Editing a nanobody against a HicB-like antitoxin

The target is a bacterial protein containing a HicB-like antitoxin domain.

Target sequence: MMDHQYHINVFWSKEDKVWIADVPDLKPCSAHGDTPGEAIAEVQVAIGLWLDFAREHGHPIPEARYRPAIYAA

Starting nanobody, numbered sequentially along the chain: EVQLVESGGGLVQAGGSLRLFCAASGFTLSDGFDAWLRQAPGKRREWVALIEDNGETHYAKSVKDRFTISRDNAKNTVSLQMNSLKPEDTAIYFCAKWIESGDGDYMSWGQGTQVTVSS

Predicted structure:
């Protein structure tokens, strides 16, 4: 029900000229889009697929623990 | 730019067969895994079949022994043979590929092809 509370990174790929959305707590899990919002929408689909695959194979579901520093020292 | 295009969908009666094809451009299909996903009306997208870069295959329970994923690296294509089709298999089918890029890896999928199975 509330199993999509994972942190999402969104950034521009210069090489592929797309926005990438990445989910650090679920390795590997990422998707792309032509806008940041589209990338976020696509990665939410990828999260669901990742979790379904893990549940079907009896793999543990990672907790949402990733908390990046907003500004690095 | 990476592009994935699905084809081979259509209307078929229950018990029938269809073969879906996925054409890829902008990369080779021998890198990373390939998969087939589907989405029925009002439902979330689900995985159907996956083939790893080493050739190992995996299937959802609902399609095991009826569907076969294949990859032809010479033609740069991935296909899904669907036998003994049921009305529950009605969905838009998407091929998906893990794309390796210098700025970050990601999953990509095409616009999909409609499969409709009538009873």
């Amino acid at each position: 029900m509330m199993d999509h509370q994972y942190h999402i990174n969104v950034f521009w790929s210069k090489e592929d000229k797309v926005w990438i959305a990445d989910v650090p707590d679920l390795k590997p899990c990422s998707a792309h889009g032509d806008t940041p919002g589209e990338a976020i929408a696509e990665v939410q689909v990828a999260i669901g697929l990742w979790l379904d695959f893990a549940r079907e194979h009896g793999h543990p579901i990672p907790e949402a623990r990733y908390r990046p520093a907003i500004y690095a020292a | 730019e990476v592009q994935l295009v699905e084809s081979g969908g259509g209307l078929v009666q229950a018990g029938g067969s269809l073969r879906l094809f996925c054409a890829a451009s902008g990369f080779t299909l021998s890198d990373g895994f390939d998969a087939w996903l589907r989405q029925a009306p009002g439902k979330r997208r689900e995985w159907v079949a996956l083939i790893e870069d080493n050739g190992e295959t995996h299937y959802a329970k609902s399609v095991k022994d009826r569907f076969t994923i294949s990859r032809d690296n010479a033609k740069n294509t991935v296909s899904l043979q669907m036998n003994s089709l049921k009305p529950e298999d009605t969905a838009i089918y998407f091929c998906a590929k893990w794309i390796e890029s210098g700025d970050g890896d990601y999953m990509s999928w095409g616009q999909g092809t409609q499969v409709t199975v009538s009873s």

All structures and binding outcomes here are computational predictions, not measurements.

Should I expect G to A at position 104 to boost binding over the parent, meaning the best design so far? In the starting binder, this glycine in the CDR3 loop only grazes target I20.

Result: No, expect a decline. The alanine rests against target F11 and I20, and binder D103 gains a hydrogen bond to target S13, but binder Y106 loses contact with target V18. The loop may need glycine's flexibility to seat properly, and the edit is dropped.

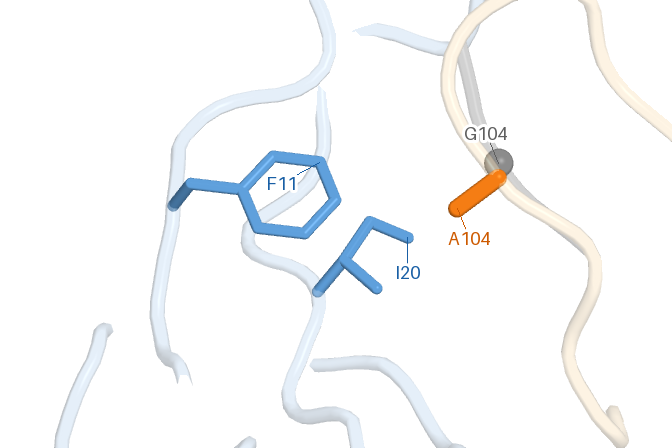
G to A at position 104 beside target F11 and I20, with the old residue gray, the new one orange and the target's residues blue. Only one of the repeated predictions is pictured each time, with dashes for its possible hydrogen bonds; a bond that most other predictions lack is treated as absent in the text.

Is a design with T to I at position 57, W to N at 98 and G to R at 102 predicted to bind less well than the parent? Binder T57 in CDR2 has no steady contact, while in CDR3, W98 lies against target P28 and the G102 backbone hydrogen-bonds to target E15.

Result: Yes, less well, so the parent stays. The arginine keeps the backbone bond and adds a salt bridge to target E15, but the asparagine loses target P28. The lost packing may outweigh the new charge pair, though the edits cannot be separated.

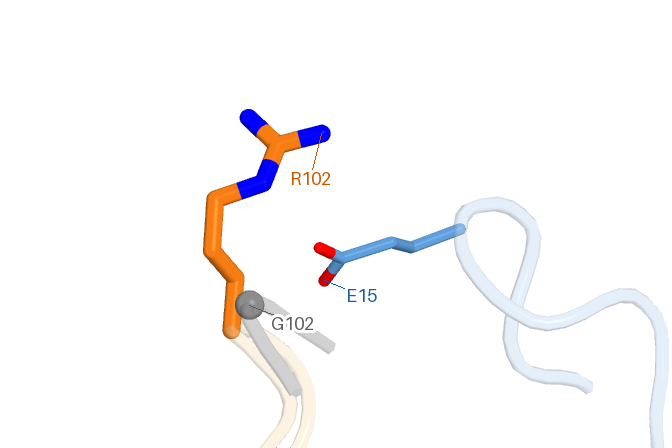
G to R at position 102, with target E15.

Does predicted binding survive G to L at position 32 and M to L at 107 intact? Binder G32 in CDR1 has no regular partner, and M107 in CDR3 pairs its backbone with that of target S30.

Result: Yes, about intact, and the parent is retained. Binder L32 reaches target P28, and binder D103 bonds to target S13, with no net benefit. The bond at position 107 persists, probably because it does not involve the side chain.

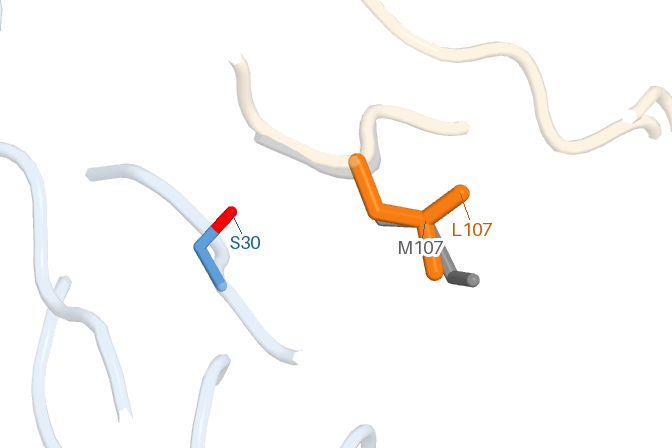
M to L at position 107, with target S30.

Can you tell me how modelled binding shifts, if at all, with W to F at position 98? The tryptophan sits against target P28.

Result: It shifts downward, and the tryptophan stays. Phenylalanine still meets target P28, and binder H58 now leans on target H57. Aromatic rings stack well on proline, and the larger tryptophan likely covers it better.

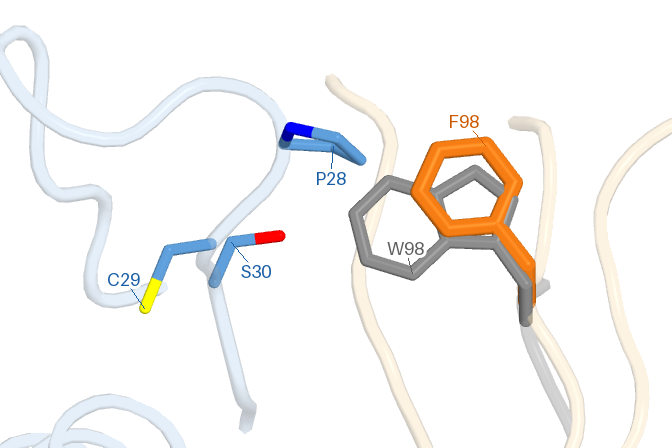
W to F at position 98, with target P28, C29 and S30.

Could you check whether D to K at position 103 gives the target a stronger predicted partner than the parent? This CDR3 aspartate touches target S13 and E15 and hydrogen-bonds to the backbone of target K14 and E15, despite sharing E15's negative charge.

Result: No, a far weaker one, with no reliable bound structure, so the edit is rejected. Lysine removes the like-charge pairing but cannot accept hydrogen bonds from backbone NH groups, which probably matters more.

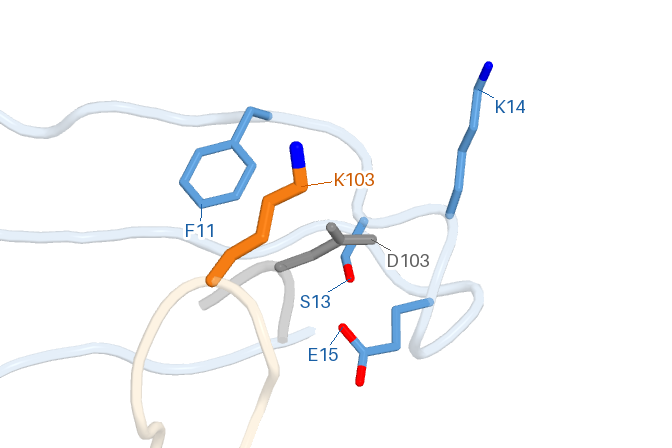
D to K at position 103, with target F11, S13, K14 and E15.

Should I expect E to Y at position 52 to boost binding? This CDR2 glutamate has no lasting contact with the target.

Result: No, expect essentially no change. The tyrosine only brushes target F53, apparently too lightly to matter here, and the parent stands.

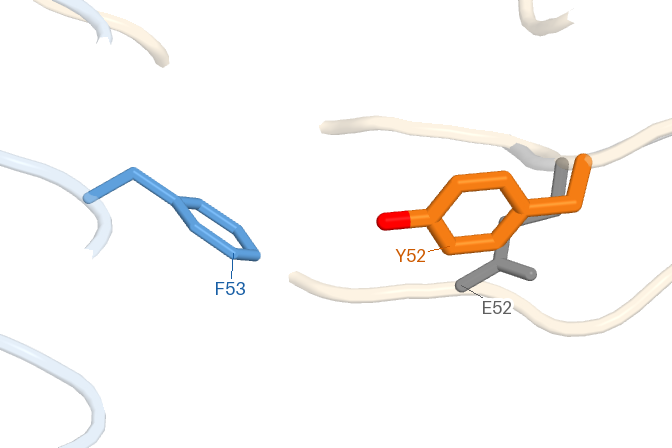
E to Y at position 52, with target F53.

Is the design with W to F at position 98 and M to L at 107 expected to bind less well than the parent? The tryptophan covers target P28, and the methionine's backbone bonds to target S30.

Result: Yes, less well, and it is set aside. Its placement on the target is too uncertain to read contacts from. Phenylalanine is the likelier cause, since it also lowers predicted binding alone.

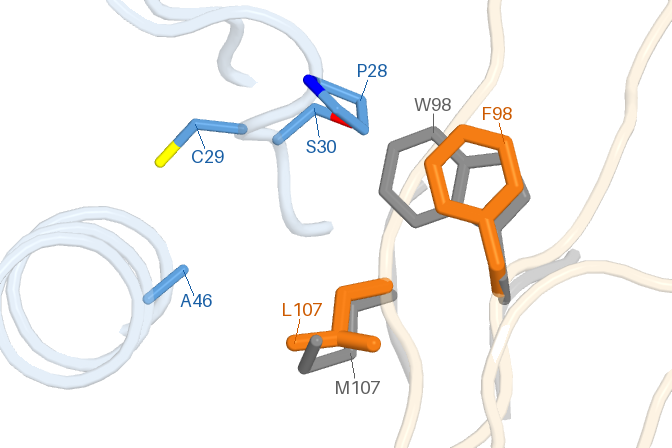
M to L at position 107 and W to F at 98, with target P28, C29, S30 and A46.

Does computed binding survive H to Y at position 58, E to L at 100 and M to L at 107 intact? Binder H58 in CDR2 skims target H57, binder E100 in CDR3 has no steady contact, and binder M107 has its backbone bond to target S30.

Result: Yes, and it improves, making this design the parent. The contacts are essentially unchanged and do not explain the gain. Removing a negative charge from a loop that binds near target E15 and D16 may help, but no single edit can be credited.

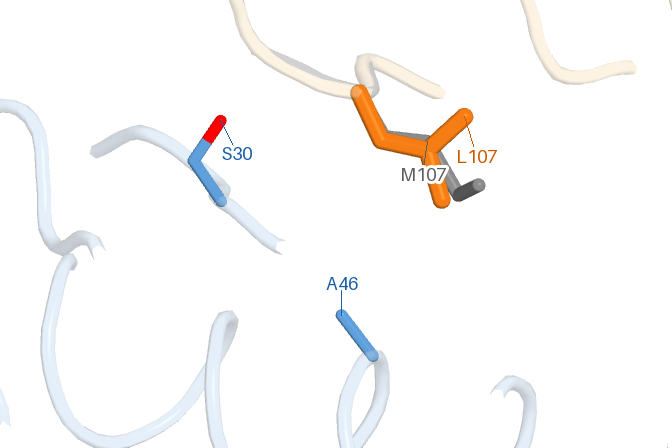
M to L at position 107, with target S30 and A46.

How does predicted binding shift, if at all, with S to P at position 101 and D to E at 103? The CDR3 serine hydrogen-bonds to target D16, while the aspartate touches target S13 and holds the backbone of target K14 and E15.

Result: It shifts sharply downward, with no trustworthy complex, and both edits are discarded. Proline removes a hydroxyl and restricts the backbone, while glutamate moves the acid one carbon farther out. Either could upset the loop's fit.

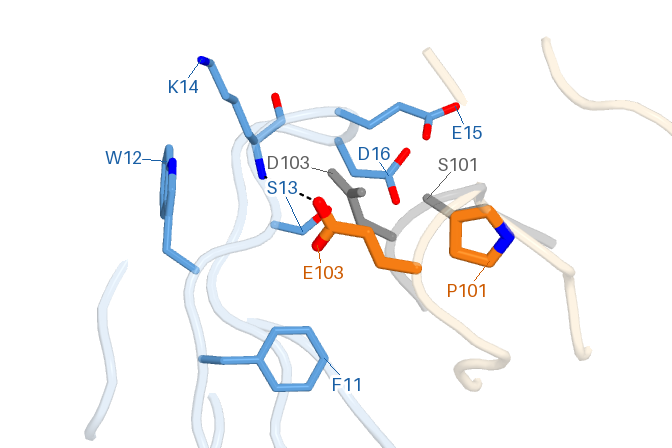
D to E at position 103 and S to P at 101, with target F11 through D16.

Could you check whether D to E at position 103 with G to A at 104 makes a stronger predicted partner than the parent? The aspartate meets target S13 and the backbone of K14 and E15, and the glycine just reaches target I20.

Result: No, a much weaker one, so the parent holds. The glutamate bonds to target S13 and touches E15 but loses the bonds to the target backbone. The alanine presses on target I20, and binder W47 leaves target E56. The longer acid probably fits poorly, though the alanine is also unfavorable alone.

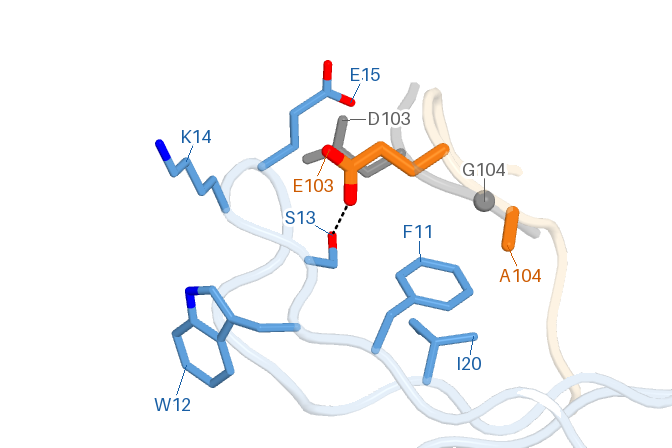
D to E at position 103 and G to A at 104, with target F11 through E15 and I20.

Should I expect E to Y at position 52 to boost binding in the parent that now carries Y58, L100 and L107? The glutamate still has no steady partner on the target.

Result: Yes, a boost is likely, and the edit is carried forward. The tyrosine again only grazes target F53, but its surroundings shift. Binder L50 meets target F53, and binder W47 settles against target L49 and hydrogen-bonds to its backbone, leaving target E56 and H57. Binder K61 loses its backbone bond to target E56. The benefit may come from this repacking, and since the same edit is neutral in the starting binder, it seems to depend on the other changes present.

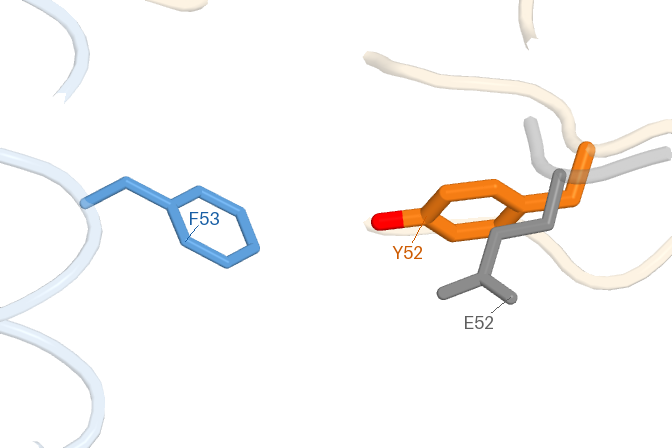
E to Y at position 52, beside target F53.

Is the design with D to L at position 103 predicted to bind less well than the parent? The aspartate lies against target S13 and bonds to the backbone of target K14 and E15, close to E15's like charge.

Result: Yes, far less well, with no dependable binding arrangement, so the aspartate stays. Leucine has a similar branched shape but no polar side-chain atoms, which suggests that shape cannot replace the hydrogen bonds.

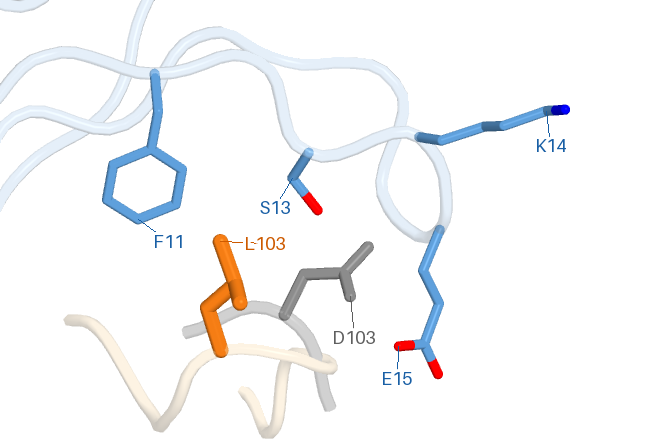
D to L at position 103, with target F11, S13, K14 and E15.

Does modelled binding survive D to T at position 31 and F to Y at 33 intact? Neither CDR1 residue touches the target consistently.

Result: Yes, and it improves, so both edits join the parent. Neither new residue makes a steady contact, which leaves the gain unexplained. An indirect effect of loop shape or reduced negative charge is possible.

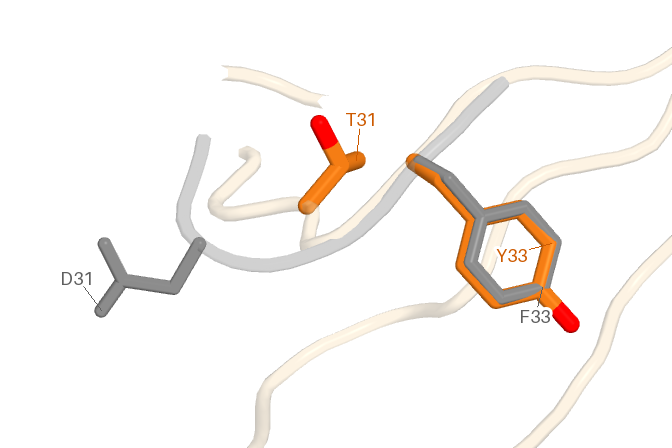
D to T at position 31 and F to Y at 33, with the old binder laid onto the new structure and no target residue near enough to draw.

Can you tell me how computed binding shifts, if at all, with D to Q at position 103? The aspartate contacts target S13 and the like-charged E15, and bonds to the backbone of target K14 and E15.

Result: It shifts downward, and the edit is dropped. Glutamine keeps those bonds, lies against target S13, K14 and E15, and adds a bond from its own backbone to E15. Its amide may be why it fares better than lysine or leucine, yet the short, charged aspartate probably suits the target backbone more closely.

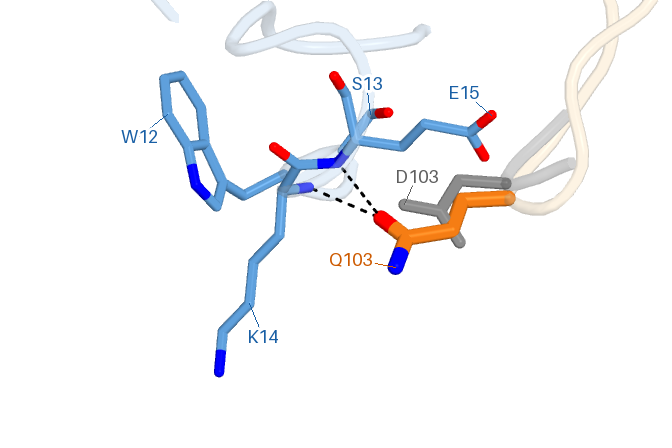
D to Q at position 103, with target W12, S13, K14 and E15.

Could you check whether Y to L at position 58 and G to Y at 102 give the target a stronger predicted partner? In this parent, binder Y58 lies across target F53, E56 and H57 and hydrogen-bonds to E56, while the glycine's backbone bonds to target E15.

Result: No, a weaker one, and the parent remains. The leucine keeps only target F53. Binder Y102 retains the backbone bond to target E15, while binder S101 gains a bond to that residue and binder D103 stops packing against it. Losing the ring and hydroxyl at position 58 is a plausible cause, although bulk at 102 may contribute.

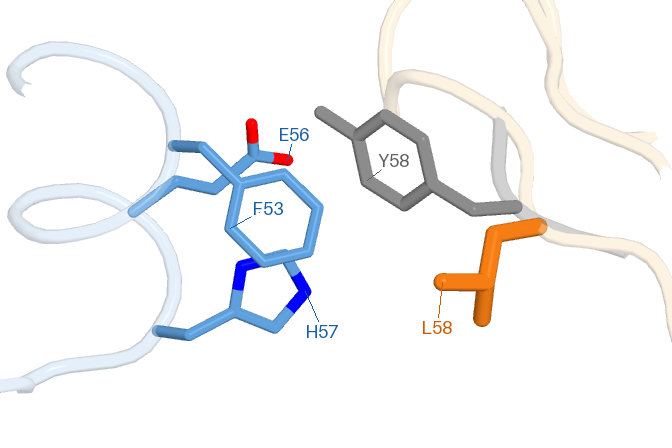
Y to L at position 58, with target F53, E56 and H57.

Should I expect Y to S at position 58 and W to I at 98 to boost binding? The tyrosine engages target F53, E56 and H57, and the tryptophan rests on target P28.

Result: No, expect a steep decline. No credible bound structure emerges, and neither edit is kept. Replacing both aromatic rings with smaller side chains likely strips packing from separate patches at once.

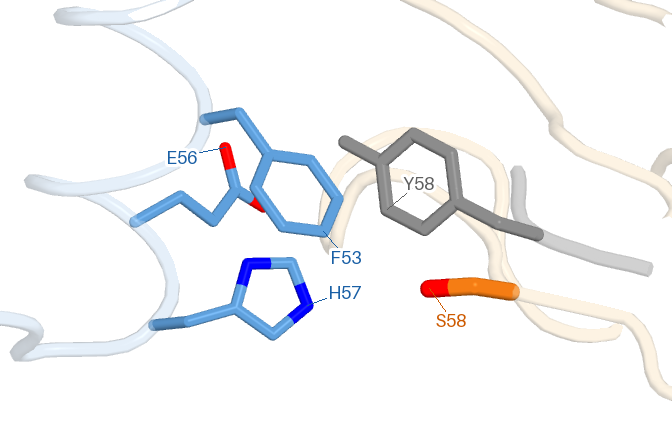
Y to S at position 58, with target F53, E56 and H57.

Is a design with S to T at position 101 and S to I at 108 expected to bind less well than the parent? These CDR3 serines hydrogen-bond to target D16 and H32, respectively.

Result: Yes, much less well, and the parent stays. The binder cannot be placed with confidence. Isoleucine has no hydroxyl to offer target H32, and either branched side chain might crowd the loop, so the cause is unresolved.

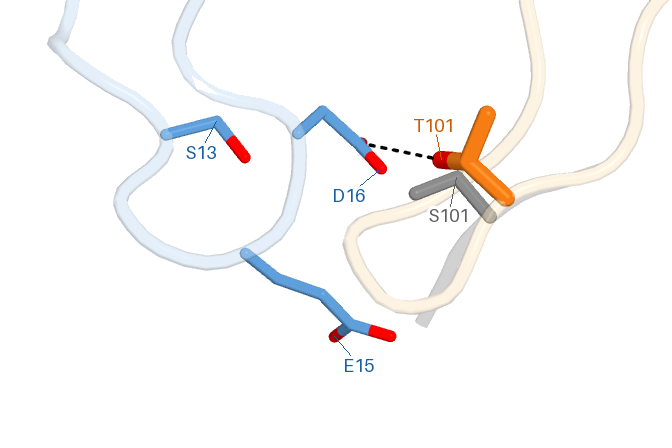
S to T at position 101, with target S13, E15 and D16.

Does predicted binding survive I to F at position 99 and D to Y at 103 intact? The CDR3 isoleucine lightly touches target D16, and the aspartate meets target S13 and E15 and bonds to the backbone of target K14 and E15.

Result: No, it weakens greatly, with no convincing complex, and the edits are rejected. Losing the aspartate is the likely cause, given the other replacements there, though the phenylalanine may add to it.

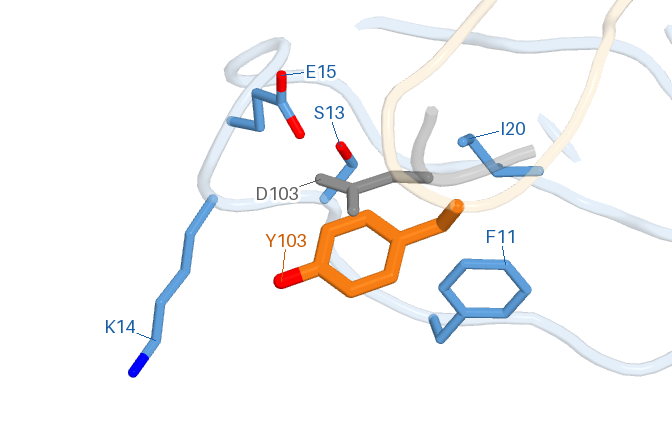
D to Y at position 103, with target F11, S13, K14, E15 and I20.

The best design overall is predicted to bind far better than the start. It carries D to T at position 31, F to Y at 33, E to Y at 52, H to Y at 58, E to L at 100 and M to L at 107.

Its sequence is: EVQLVESGGGLVQAGGSLRLFCAASGFTLSTGYDAWLRQAPGKRREWVALIYDNGETYYAKSVKDRFTISRDNAKNTVSLQMNSLKPEDTAIYFCAKWILSGDGDYLSWGQGTQVTVSS

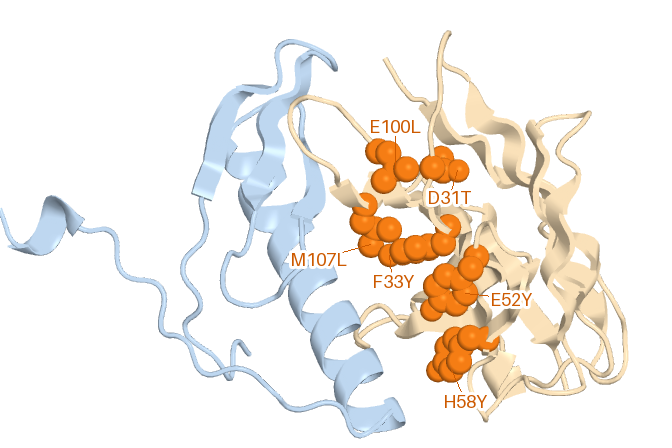
The whole final complex, with the target pale blue, the binder pale orange and the side chains that differ from the start as orange spheres.

The predictions favor a binder whose CDR3 keeps its small residues and hydrogen bonds. Aspartate at position 103 is the clearest preference, holding the backbone of target K14 and E15 despite the nearby like charge. Glycine is preferred to alanine at 104. Serines at 101 and 108 serve target D16 and H32, though they are tested only in combination. Position 107 bonds through its backbone with either methionine or leucine.

They also favor large aromatic side chains at particular spots: tryptophan at 98 against target P28 and, less certainly, tyrosine at 58 against target F53, E56 and H57. Tyrosine at 52 helps in a binder already carrying Y58, L100 and L107. Other contacts persist unedited, so their preferences are untested. Binder Y106 spans target D16, V18, I20 and S30 to H32, the binder's framework residues L37, R45, W47 and W109 cover the target helix from E42 to F53, and binder R44 forms a salt bridge with target D52.

The predictions argue against replacing binder D103 to relieve its charge, shrinking the aromatic contacts, or adding bulk at binder positions 101 to 104, even where doing so creates new contacts.